Mutating a minibinder against a DUF2271 domain-containing protein

The target is a DUF2271 domain-containing protein from Gammaproteobacteria.

Target sequence: MRKPLFTLALLLGLGSQSLSAAQADIVLTIPEVTSAQYYRPYVAVWVEDAQQQPVKLIALWRKEPDWLKDIRRFWRKIGRSDTALVDAMTGATRTPGQYRLSWDGTNDQGQALAPGAYTLYVEASREQGGRSLQKIDFQLKGQPQQHNAAAAEELGPLTLTLK

Starting binder sequence: QEQEEEDEEEEYYLRRRIRQSRKAMAKYRKQIPQKKRQIAAARSAAARKDLEEDLEELQENLADDIADLPYLRRRLRRVLRRMQ

Predicted structure:
Amino acid sequence: MRKPLFTLALLLGLGSQSLSAAQADIVLTIPEVTSAQYYRPYVAVWVEDAQQQPVKLIALWRKEPDWLKDIRRFWRKIGRSDTALVDAMTGATRTPGQYRLSWDGTNDQGQALAPGAYTLYVEASREQGGRSLQKIDFQLKGQPQQHNAAAAEELGPLTLTLK
Amino acid sequence: QEQEEEDEEEEYYLRRRIRQSRKAMAKYRKQIPQKKRQIAAARSAAARKDLEEDLEELQENLADDIADLPYLRRRLRRVLRRMQ
């Protein structure tokens, strides 16, 4: 009889899961491409504020650093000026498929972003292939949302879900 | 010997970068007037704003290639001189 109450106390640790406030899920797709020489795309995922200033680099998938310039907006906004962030966030390129990324609504310094207008960017470039830039405008306001961006040449459909 | 291999790899890299930069510039030069026509035909303020952001992106990409290409060519000349 009293065990349900102490079990609810154990659920107190789950109540600390207010961690999921401002939680975002990003689902991006790297499509299959038929090519004589297939190279995996370099992909960058980041957030900009209403003044188009970068606030969070979420993922960077690359092989050779000298090819980062081909993800053009990423390079202009982040890559050429913040070498330490690039090195810290660099991961391997991915095969075709669907990928889920998480973002907790913080900037690159771990600080919660203020409510307001933001833009999610996903950019991909493939050697001897194309380049795609997807963007999703959204409001960071503490309410559930879902947004989509259409497929492009080098990127399949993109979904942003704010919880 | 190790230097010669590094120079050959750098030459190959730089020639590819230069070729890709010129190809991208040609593409952007075609796309910019197309985007300007889309902006002129836009029917709403929201659509026009989105298209203007696309145009700015194309123009900035072209400007980056224009600014970077001389540095790539200078690096290539330096490598070729070392290989003589």

All structures and outcomes here are computed predictions, with no laboratory measurement behind them.

The first variant, Y13T/R17V/E57K, is predicted to bind far more weakly than the starting binder, which remains the parent sequence. In the parent, Y13 and R17 of helix 1 lie against target W67, R17 pairs with target D70, and E57 of helix 2 forms salt bridges with target R73, R76 and R131. The variant cannot be placed reliably. Smaller side chains beside the tryptophan and a lysine among arginines could both contribute.

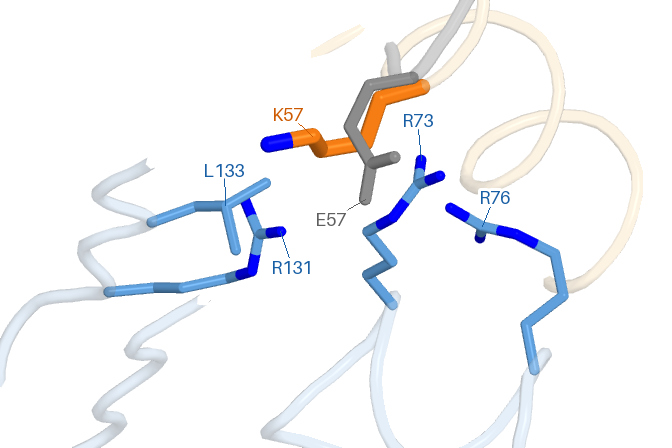
E57K overlaid on the parent pose, with the old side chain gray, the new one orange, and target R73, R76, R131 and L133 blue. Here and below, any dashes link polar atoms that lie close in one sampled model; the text counts only contacts that most of the models share.

With R37A/E60A/N61S, predicted affinity increases, and this variant becomes the parent sequence. Position 37 in helix 1 has no lasting contact either way. In helix 2, A60 gives up a salt bridge to target R76, while S61 stays against target R72 and trades a hydrogen bond to R76 for one to R131. Binder Y13 and Q20 gain hydrogen bonds to target D66 and the R126 backbone, respectively, suggesting a better overall fit that no single mutation can claim.

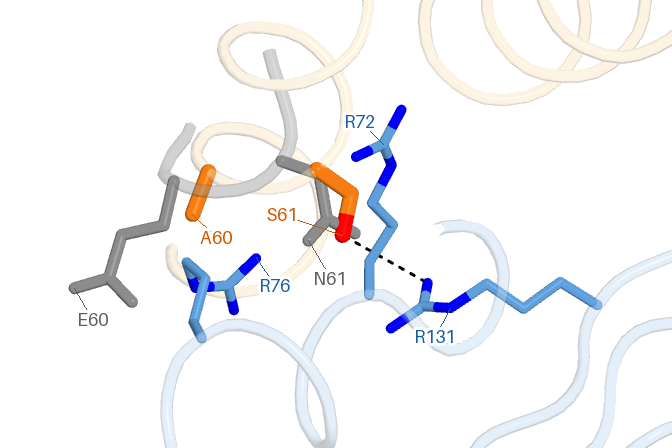
N61S and E60A with target R72, R76 and R131.

A60E/D64Q/D65S is expected to reduce affinity greatly, and no dependable complex emerges. It restores the glutamate at position 60 but neutralizes D64 and D65, the helix 2 partners of target R76 and R72. Where the negative charges sit probably matters.

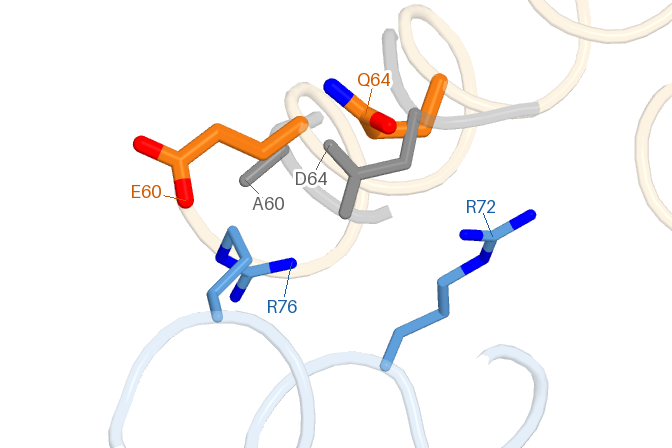
D64Q and A60E overlaid on the parent pose, with target R72 and R76.

Y13E/D64M/D65E is predicted to weaken binding. E13 loses the tyrosine's contacts with target D66 and W67, M64 rests against target R76 and R80 without a salt bridge, and E65 leaves target R72 to hydrogen-bond with W75. The binder shifts, and new salt bridges from its D54 apparently fail to make up for losses that include R17's hold on target W67 and D70.

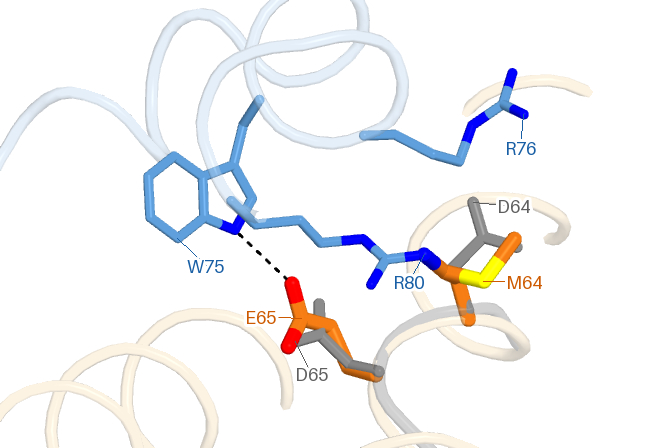
D64M and D65E with target W75, R76 and R80, the parent overlaid on the new pose.

For Q20I/Y28D, both in helix 1, predicted affinity decreases sharply, and the binding position is uncertain. Isoleucine cannot reproduce Q20's side-chain hydrogen bonds to the target backbone at R126 and Q128. Y28 only grazes target R72 and R131, though its replacement may also contribute.

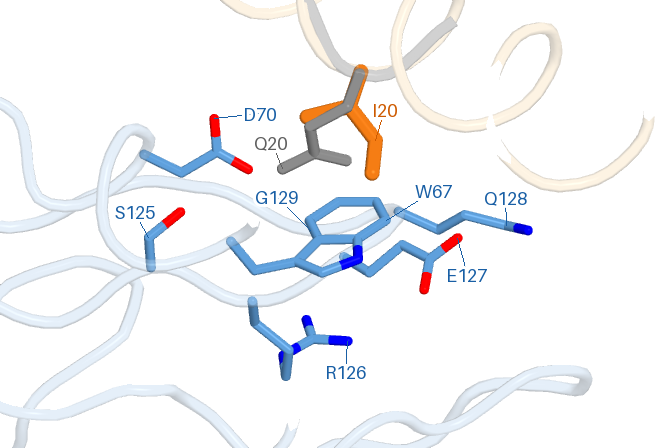
Q20I overlaid on the parent pose, with target W67, D70 and S125 through G129.

Y28F/E53K/E57V is predicted to bind much more weakly, with no trustworthy arrangement. Besides removing a hydroxyl at position 28, it reverses the helix 2 charge facing target K135 and removes the acid shared by target R73, R76 and R131. Lost charge complementarity is a likely cause.

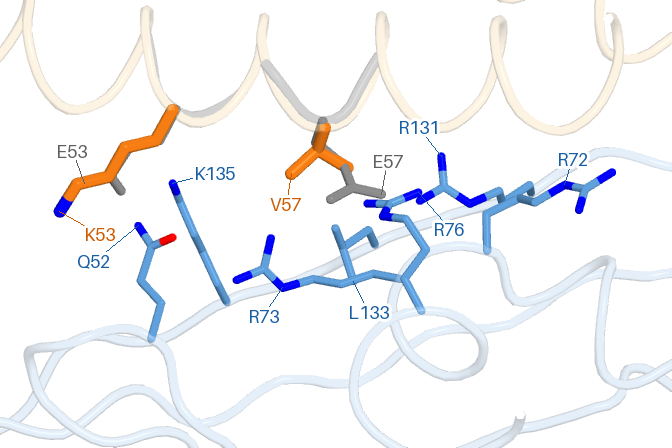
E57V and E53K overlaid on the parent pose, with target residues including R73, R76, R131 and K135.

E53T/D65F is expected to reduce affinity severely. The parent's acids pair with target K135 and R72, respectively, and neither threonine nor phenylalanine can form a salt bridge. That may be why the binder finds no clear position.

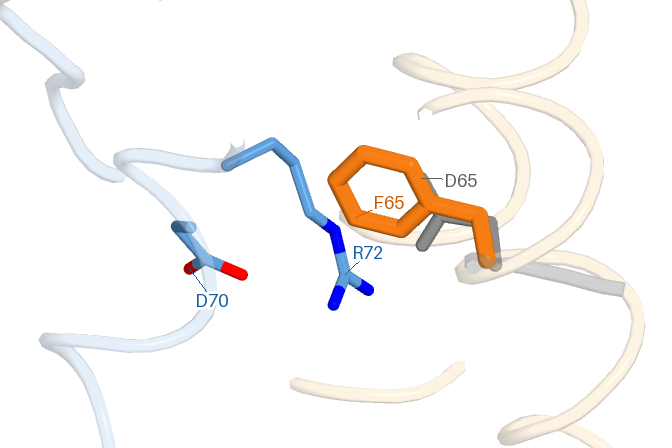
D65F overlaid on the parent pose, with target D70 and R72.

D50E/E57F is predicted to weaken binding greatly, leaving the structure of the complex in doubt. D50E keeps the helix 2 charge that pairs with target K135, whereas E57F puts a bulky, neutral ring among target arginines. The latter seems more disruptive, but the two are not separated.

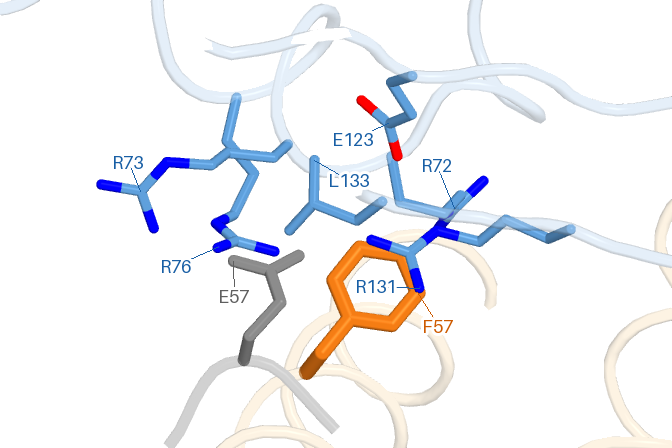
E57F with target R72, R73, R76, E123, R131 and L133.

With R17E alone, predicted affinity decreases steeply. The arginine lies against target W67 and pairs with D70, while the glutamate keeps no stable contact, plausibly because that aspartate repels it. The binder shifts, and its Y13 loses target D66.

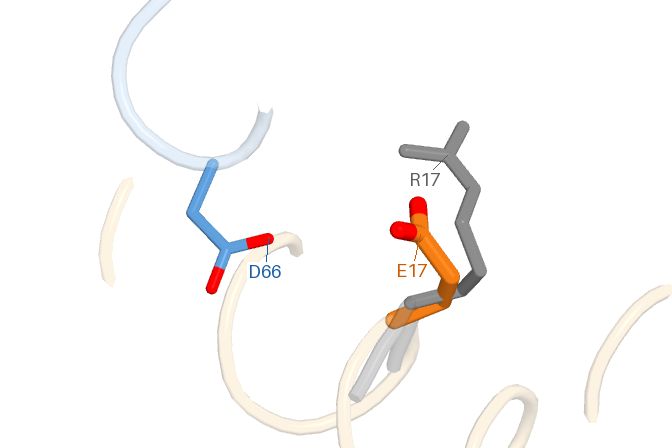
R17E with target D66, the parent overlaid on the new pose.

E57D alone is predicted to bind far more tightly, and it is carried into the parent sequence. The shorter acid keeps its salt bridges to target R73 and R76, leaves R131 and L133, and settles against R72, no longer close to the target's negative E123. In helix 1, Y13 gains contact with target E64, and R17 hydrogen-bonds to the backbone of target D66. Some contacts disappear, including E53's salt bridge to target K135, but the shorter side chain may seat both helices better.

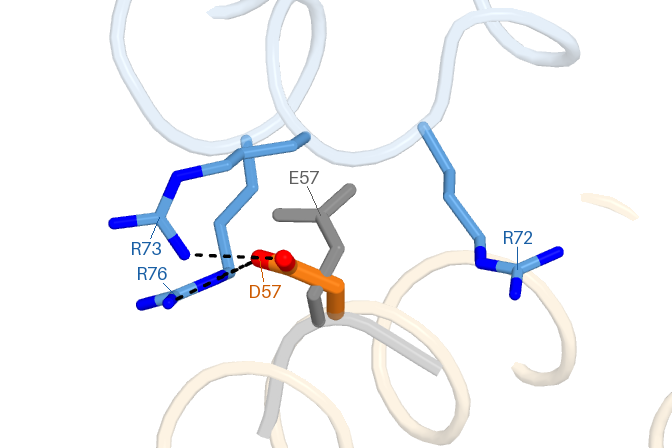
E57D with target R72, R73 and R76, the previous parent overlaid on the new pose.

Y28F leaves predicted affinity essentially unchanged and is not adopted. Either ring rests against target R72, so the hydroxyl appears dispensable. A new hydrogen bond from binder R16 to target Y39 brings no evident benefit.

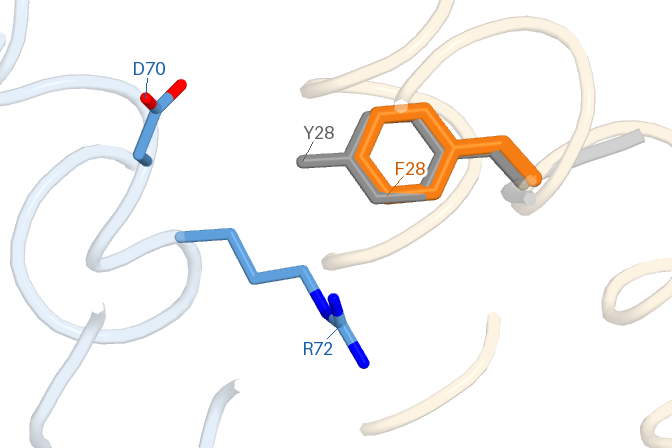
Y28F with target D70 and R72.

R16H/L58N is expected to reduce affinity sharply, and no reliable complex results. In helix 1, R16 touches target W67 and pairs with E127, a role that the shorter, mostly neutral histidine is unlikely to fill. In helix 2, polar asparagine may be a poor substitute for the leucine lying along target R72.

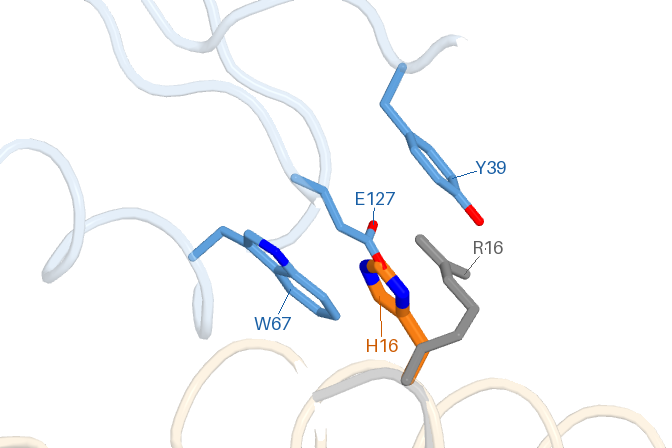
R16H overlaid on the parent pose, with target Y39, W67 and E127.

For R17Y/D64Q/D68S, predicted affinity decreases greatly. The parent's residues form salt bridges with target D70, R80 and K69, respectively. All the replacements are neutral, which probably loosens both helices, although the variant's placement is too uncertain to confirm this.

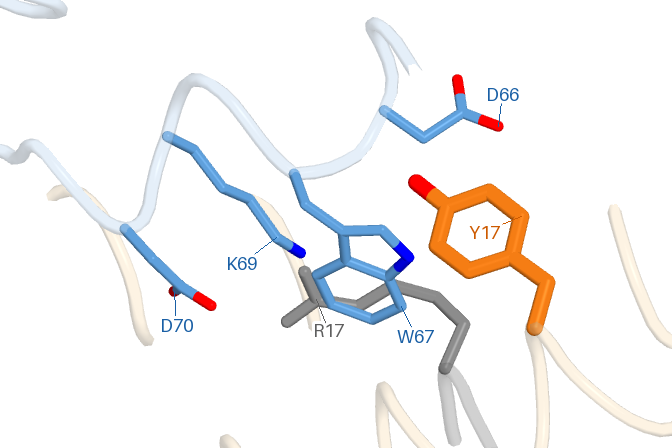
R17Y with target D66, W67, K69 and D70.

Y13L/S61D is predicted to bind much more weakly. L13 touches target W67 but lacks the tyrosine's contact with E64 and hydrogen bond to D66. D61 gains salt bridges to target R76 and R131, yet the binder shifts and its R17 and Q20 lose contacts. Extra charge pairs on helix 2 seem unable to offset a disturbed helix 1.

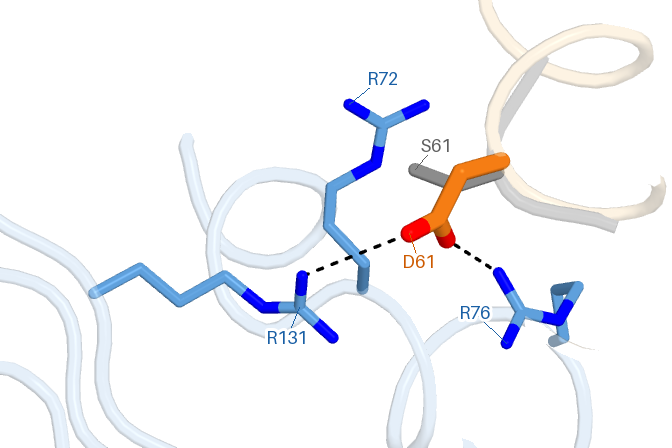
S61D with target R72, R76 and R131, the parent overlaid on the new pose.

Y28F/L58M is expected to enhance affinity, and both mutations enter the parent sequence. Since Y28F alone makes little difference, the gain points to M58, possibly in combination with F28. Both positions touch target R72 before and after, so the contacts do not explain the result. Flexible methionine may simply fit the arginine better.

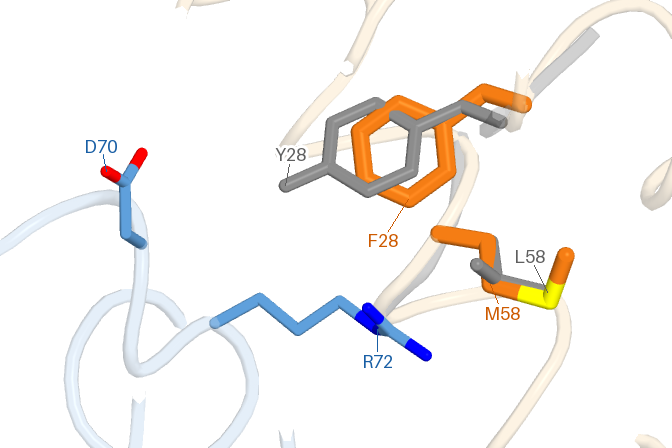
Y28F and L58M with target D70 and R72.

Y13H/E53D/D65A is predicted to weaken binding greatly. H13 keeps the contacts with target E64 and D66 but loses W67. In the parent, E53 now reaches target R73, R76 and K77, whereas the shorter D53 only hydrogen-bonds to target Q52. A65 removes a like charge near target D70, but any relief appears outweighed, and binder M58 also loses target R72.

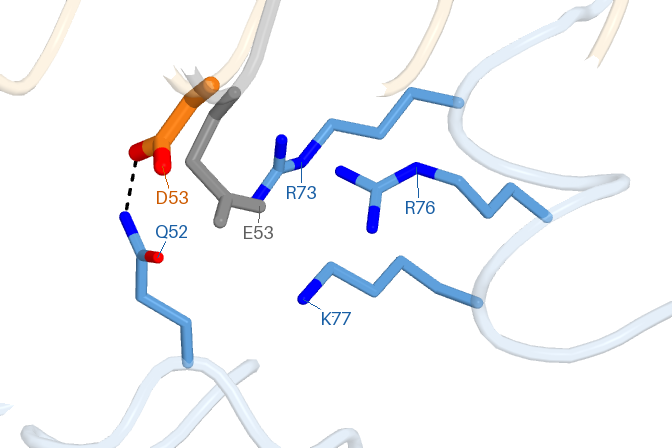
E53D with target Q52, R73, R76 and K77.

The best design overall carries Y28F/R37A/E57D/L58M/E60A/N61S. It is predicted to bind far more tightly than the starting binder, with a confidently modelled interface.

Final binder sequence: QEQEEEDEEEEYYLRRRIRQSRKAMAKFRKQIPQKKAQIAAARSAAARKDLEEDLEDMQASLADDIADLPYLRRRLRRVLRRMQ

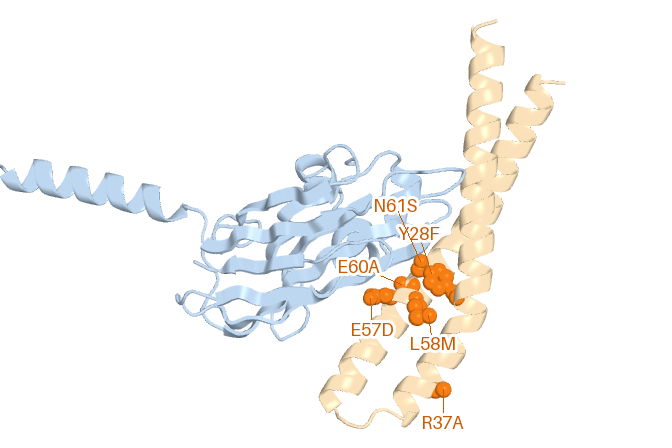
The final complex, with the target pale blue, the binder pale orange and side chains that differ from the start as orange spheres.

The predictions favor a binder that matches two differently charged patches. Toward target D66, W67, D70 and E127, helix 1 presents a tyrosine at 13, arginines at 16 and 17, and a glutamine at 20. Toward the basic stretch from target K69 to R80, helix 2 presents acids of suitable reach: glutamate at 53 and aspartates at 57, 64 and 68. An aromatic ring at 28, methionine at 58 and serine at 61 fit around target R72. The clearest evidence supports R17 and D57, since most other preferences rest on combined mutations. The predictions disfavor reversing or neutralizing these charges, replacing Y13, and adding salt bridges on one helix at the cost of contacts on the other.